Side-chain swaps in a minibinder against lactate dehydrogenase

The target was a bacterial lactate dehydrogenase, possibly a single domain of it.

Target sequence: MDVLLGQIREGLDYLTIQGKKVNKIKMNPNIFEKMTNKLMDVEVSDGAITVFGITIEADKNIEVYAFVMDEVT

Starting binder: SELLRRLREELFKRYRDDEIMQDNFERNYERWSRRIREAKSEEERREALRKIILTAILQSPRAPSDFEDLVEEILEKLLN

Here is the predicted structure of the unmutated complex.
């Protein structure tokens, strides 16, 4: 789990350097649950919590995790 | 609790301008203080404090990629 969160932190930094804005992170529900079990008293609101200042939400269609960026529209 | 007061002081010093982390910490202060008080052993209290520090740091947009090292550093500082 700690390796995965470290990778997410590094990915967020990389995308910021590229001028991208990450809206949220989608995560496999099993991995999401493993993450929340390491934390103290986090409330999962609508299947989501905040990590690194970003909303992470469980999504059964996601194999591991995925960054969701704002669309330029 | 005195441990959580010291934790708040340490975290707010390190994350002076991090309103997200600070607000989340204050919202949880009473509940996390209760978790520390309810610990039944020194080991249980240490693990509860570790989880609290981890949670507080990970909610920050400025949490470093080596956050586990930071958690252990703060934990050691508070318990010594």
């Amino acid at each position: 789990m700690d390796v995965l969160l470290g990778q997410i932190r590094e990915g967020l930094d990389y995308l910021t350097i590229q001028g991208k804005k990450v809206n949220k992170i989608k995560m496999n529900p099993n991995i999401f649950e493993k993450m929340t079990n390491k934390l103290m008293d986090v409330e999962v609101s609508d299947g989501a919590i905040t990590v690194f200042g970003i909303t992470i939400e469980a999504d059964k269609n996601i194999e591991v995790y995925a960054f969701v960026m704002d669309e330029v529209t | 609790s005195e441990l959580l007061r010291r934790l708040r002081e340490e975290l707010f010093k390190r994350y002076r301008d991090d309103e997200i982390m600070q607000d989340n910490f204050e919202r949880n202060y009473e509940r996390w203080s209760r978790r520390i008080r309810e610990a039944k052993s020194e080991e249980e209290r240490r693990e509860a404090l570790r989880k609290i520090i981890l949670t507080a740091i990970l909610q920050s947009p400025r949490a470093p990629s080596d956050f586990e090292d930071l958690v252990e550093e703060i934990l050691e500082k508070l318990l010594n």

All structures and outcomes here were predicted by a computer model, and none was measured.

The first mutant swapped A to I at position 63, in a binder loop where alanine touched the target's F52 and made a backbone hydrogen bond to its R9. For predicted binding, the swap was harmful, so the starting design remained the current lead. Isoleucine still met F52 but lost the bond to R9, suggesting that its branched side chain displaced the loop.

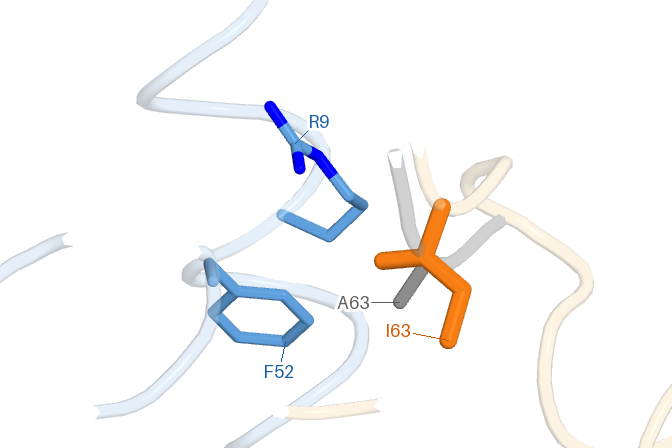
A to I at position 63, with the old side chain in gray, the new one in orange, and target residues R9 and F52 in blue. Here and below, any dashes link polar atoms that lie close in one sampled model; the text counts only contacts that most of the models share.

Next came R to W at position 62, where the binder's arginine only grazed the target's R9. The predicted affinity roughly equaled that of the current lead, and the swap was dropped. Tryptophan also just brushed R9, so this side chain probably contributed little.

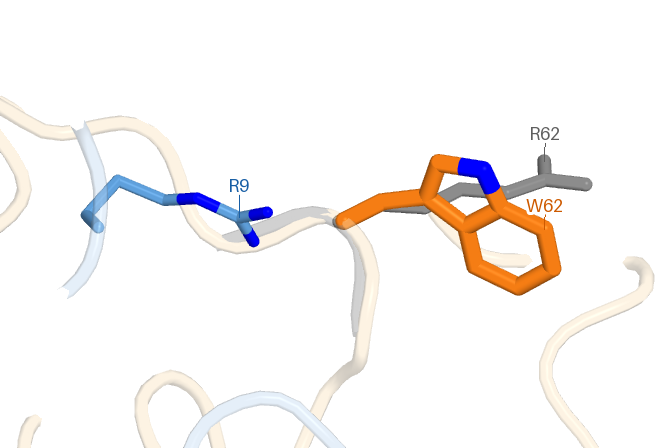
R to W at position 62, beside target residue R9.

Another mutant swapped A to Y at position 63, replacing the alanine next to the target's R9 and F52. Given tyrosine, the binder was expected to bind worse, and alanine stayed. The model could not place this mutant reliably, perhaps because the ring needed more room than the loop offered.

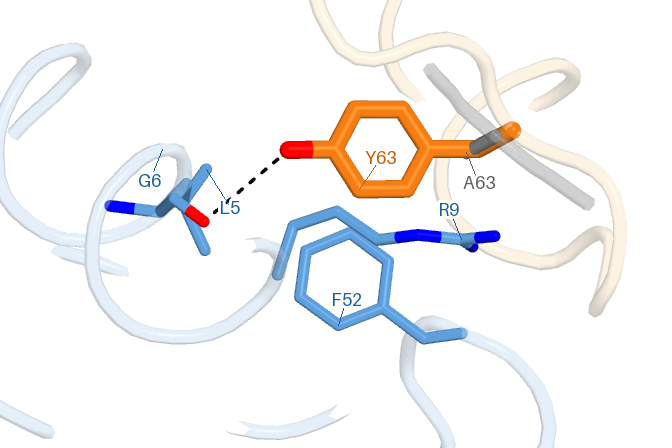
A to Y at position 63, with target residues L5, G6, R9 and F52.

R to Q at position 35 was paired with A to S at position 63. The arginine had rested on the target's M40 and formed a salt bridge with its D41, while the alanine had contacted its R9 and F52. The pair was harmful to predicted binding and was discarded. No dependable arrangement of the complex emerged. Either the lost charge or the more polar loop residue could have been responsible.

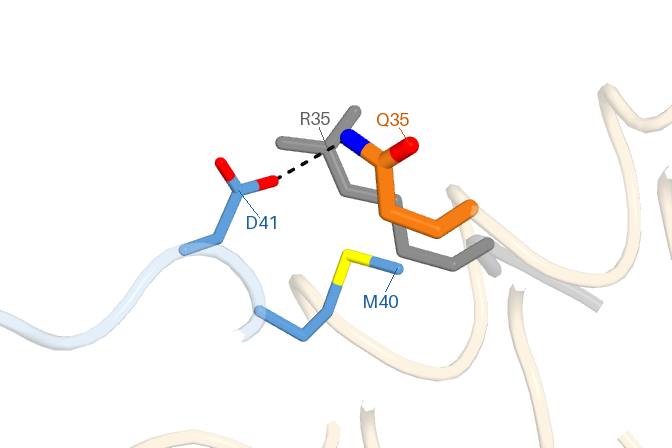
R to Q at position 35, with target residues M40 and D41.

Farther along the loop came S to R at position 65, where serine lay against the target's R9. The computed affinity exceeded that of the current lead, and this mutant took its place. Arginine reached across the target's G6, R9 and E10, making a hydrogen bond to the G6 backbone and a salt bridge with E10. Its length and positive charge apparently captured an acidic partner that serine could not reach.

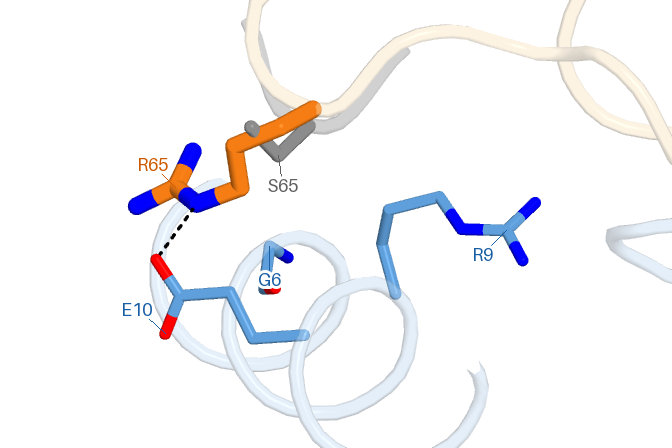
S to R at position 65, with target residues G6, R9 and E10.

In the binder's third helix, Q to K at position 59 replaced a residue whose backbone bonded to that of the target's G53. With lysine, the binder was predicted to bind better, and the swap was carried forward. The G53 bond survived, while lysine lay along the target's T50 and hydrogen-bonded to its backbone. The binder's W32 also gained a hydrogen bond to the target's D41. A long, flexible side chain with a polar tip seemed to suit this target strand.

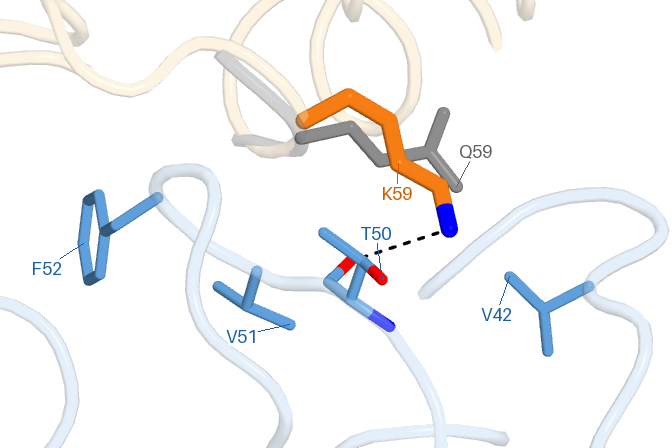
Q to K at position 59, with target residues V42, T50, V51 and F52.

The next mutant combined K to R at position 51 with A to L at position 63. The lysine had bonded to the backbone of the target's N37 and touched its K38, L39 and M40; the alanine had met its R9 and F52. For modelled binding, the combination was very harmful, and neither swap was kept. The binder's placement became uncertain. Earlier results at position 63 made leucine a suspect, but the two effects could not be separated.

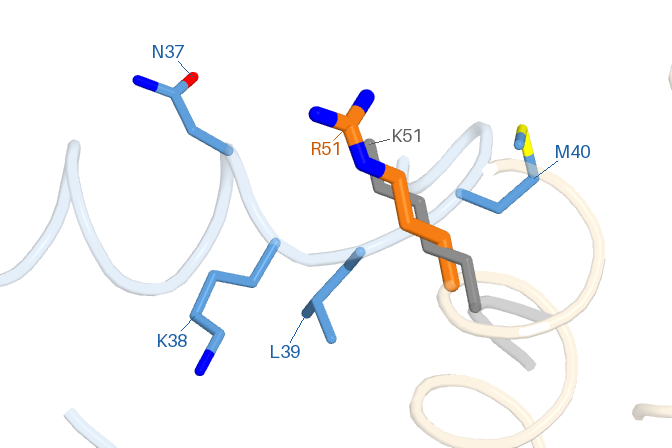
K to R at position 51, with target residues N37, K38, L39 and M40.

K to P at position 51 removed that same lysine from its place along target residues N37 to M40. Predicted affinity about matched that of the current lead, which stayed unchanged. Proline touched only M40. Elsewhere, the binder's R31 and W32 lost contacts with the target's D41, while its N24 and N28 gained hydrogen bonds to the target's D41 and V42, respectively. This rearrangement may have offset the losses.

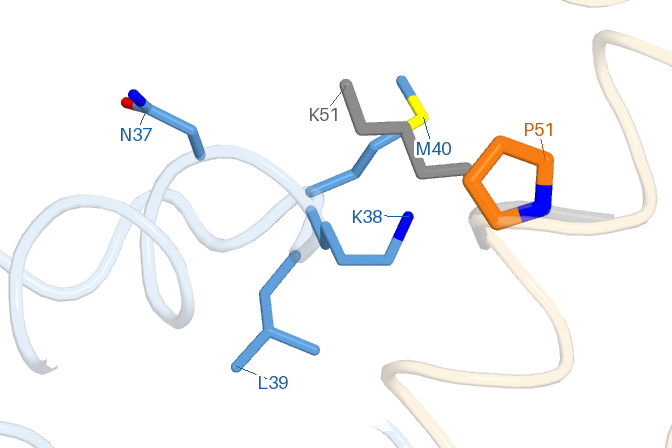
K to P at position 51, with target residues N37, K38, L39 and M40.

Back in the loop, P to M at position 61 replaced a proline that sat against the target's G53 and made a backbone hydrogen bond to its R9. Given methionine, the binder was expected to bind far worse, so proline stayed. Methionine kept the R9 bond but leaned on the target's F52 instead of G53, and the binder's W32 lost its bond to the target's D41. These modest changes hardly explained so large a drop; proline's rigidity may have been holding the loop in shape.

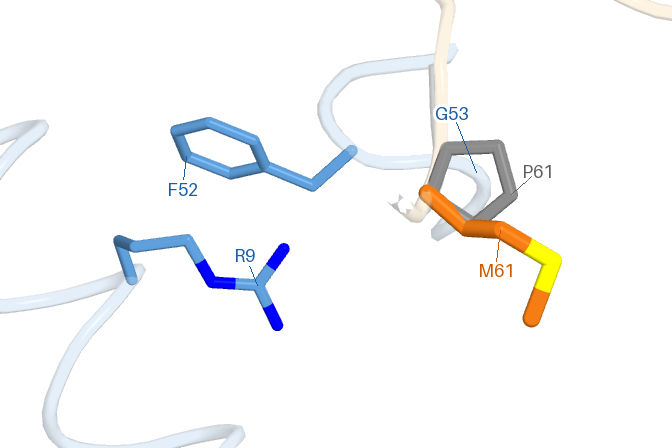
P to M at position 61, with target residues R9, F52 and G53.

L to A at position 58 shortened a side chain that nestled against the target's F52, where the two backbones also shared a hydrogen bond. The swap harmed predicted binding and was rejected. Alanine kept that bond but lost the hydrophobic contact, and the binder's K59 and P61 lost their hold on the target's G53. New contacts by the binder's R65 and F67 apparently could not compensate.

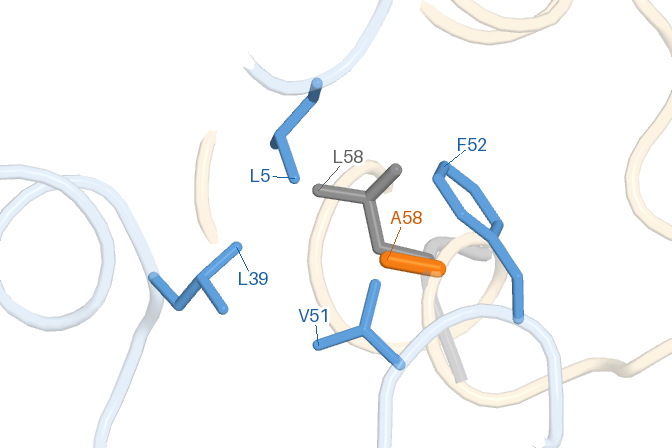
L to A at position 58, with target residues L5, L39, V51 and F52.

K to F at position 59 came together with F to A at position 67. The lysine had engaged the target's T50 and G53, and the phenylalanine, in the binder's fourth helix, had covered the target's D2 and L5. Computed affinity trailed far behind that of the current lead, and both swaps were dropped. The binder's F59 touched the target's V42 and T50 and kept the G53 bond, but its A67 made no lasting contact. Losing the ring at 67 plausibly hurt, though either swap could have contributed.

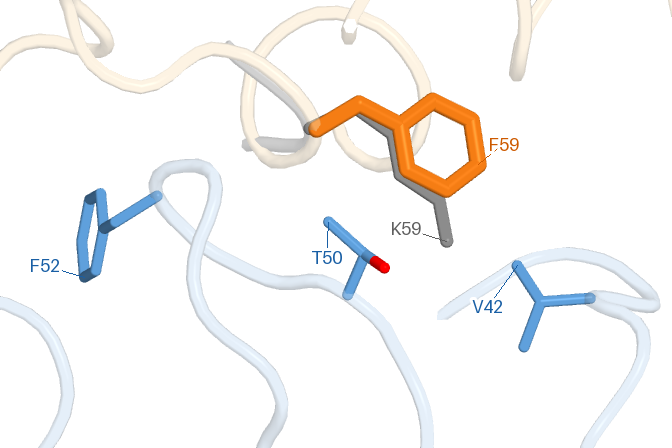
K to F at position 59, with target residues V42, T50 and F52.

Another mutant joined F to Y at position 67 with E to M at position 68. The ring had touched the target's D2 and L5, while the glutamate had sat against the similarly charged D2. With both swaps, the binder was predicted to bind about as well as before, and neither was adopted. Tyrosine kept the ring's contacts and added a hydrogen bond to D2, and methionine touched D2 without the repulsion. The contacts did not explain why this brought no gain.

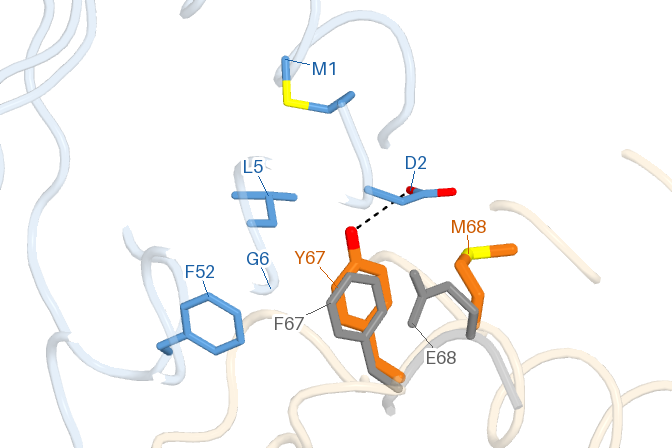
F to Y at position 67 and E to M at position 68, with target residues M1, D2, L5, G6 and F52.

K to L at position 59 replaced the lysine bonded to the target's T50 and G53. For predicted binding, this was harmful, and lysine was retained. Leucine only skimmed those residues, and the binder's W32 lost touch with the target's D41. A shorter, branched, nonpolar side chain probably could not lie along the strand as lysine did.

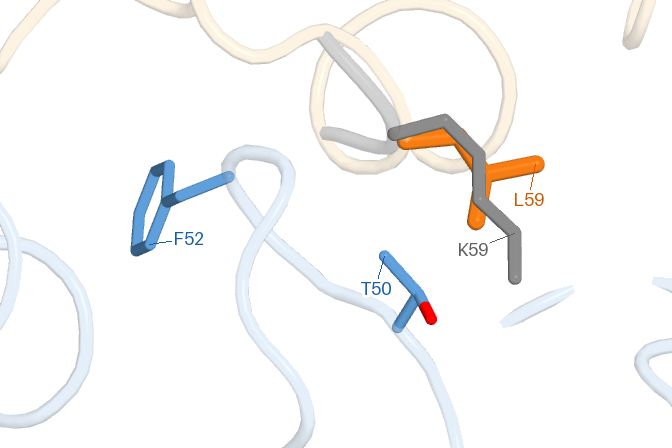
K to L at position 59, with target residues T50 and F52.

Next door, L to R at position 58 changed the leucine resting on the target's F52. Modelled affinity fell far short of the current lead's, so leucine stayed. There was no trustworthy bound structure to inspect, but pushing a charge into this hydrophobic patch was a likely cause.

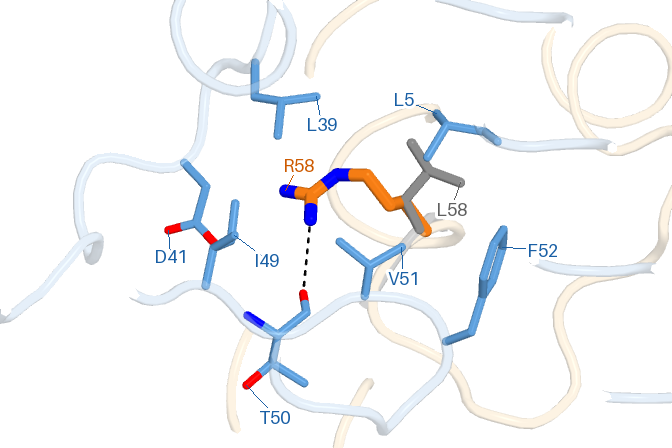
L to R at position 58, with target residues L5, L39, D41, I49, T50, V51 and F52.

F to R at position 67 replaced the ring beside the target's D2 and L5. Given arginine, the binder was expected to bind far worse, and the swap was discarded. Arginine formed a salt bridge with D2 and still touched L5, while the binder's W32 lost its bond to the target's D41. The charge pair apparently could not substitute for a broad aromatic surface.

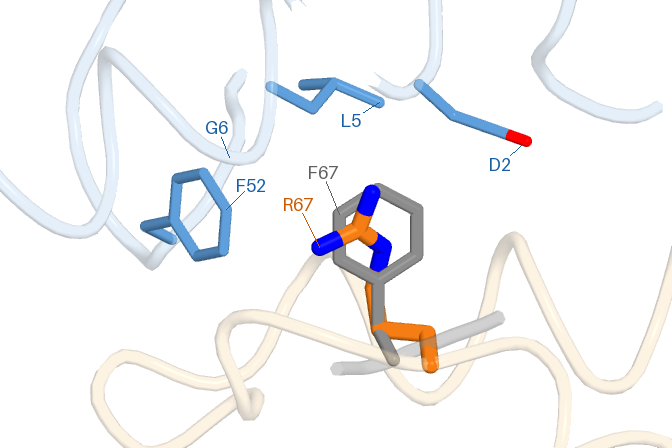
F to R at position 67, with target residues D2, L5, G6 and F52.

In the binder's second helix, I to L at position 20 was combined with R to Y at position 27. The isoleucine had only brushed the target's G53, and the arginine had no consistent target partner. For predicted binding, the pair was beneficial, and this mutant became the current lead. Leucine lightly touched the target's T50 and G53, while tyrosine settled against its E43 and hydrogen-bonded to it. The binder's K59 lost its bond to T50 but stayed in contact. The new E43 interaction offered a plausible explanation, although neither swap was tested alone.

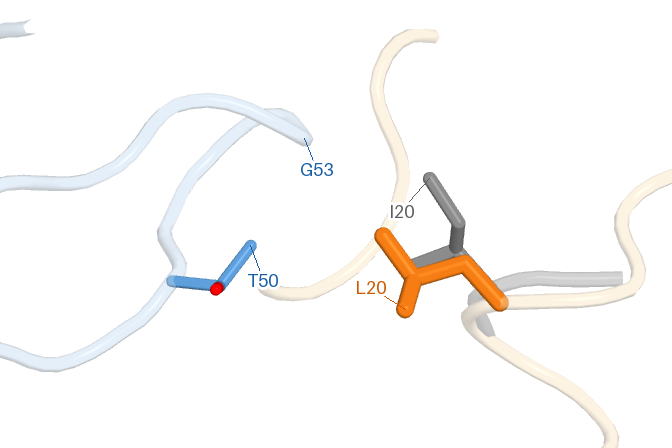
I to L at position 20, with target residues T50 and G53.

That mutant was the best overall, with a confidently modelled interface and far better predicted binding than the start. It carried I to L at position 20, R to Y at position 27, Q to K at position 59 and S to R at position 65.

Final binder: SELLRRLREELFKRYRDDELMQDNFEYNYERWSRRIREAKSEEERREALRKIILTAILKSPRAPRDFEDLVEEILEKLLN

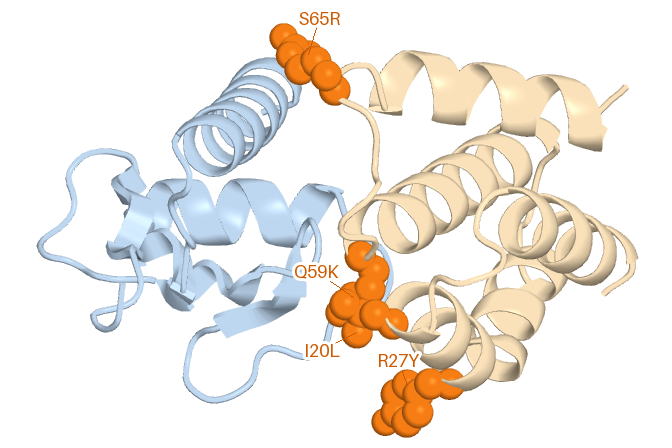
The final complex, with the target in pale blue, the binder in pale orange, and side chains that differ from the start as orange spheres.

Against this target, the predictions favored a hydrophobic center secured by backbone hydrogen bonds. The binder's W32, R35, K51, I52, L54 and T55 gathered around the target's L39, M40 and D41, though most of them were never varied. Near the target's F52 and L5, the preferred binder had leucine at 58, an aromatic ring at 67, and a loop with rigid proline at 61 and small alanine at 63.

Around that center, the predictions favored long side chains with polar tips: arginine at 65 for the target's E10, lysine at 59 along its T50, and possibly tyrosine at 27 for its E43, tested only alongside leucine at 20. They argued against enlarging position 63, giving up proline at 61, shrinking 58, using leucine at 59, or placing a positive charge at 58 or 67, even where a salt bridge could form.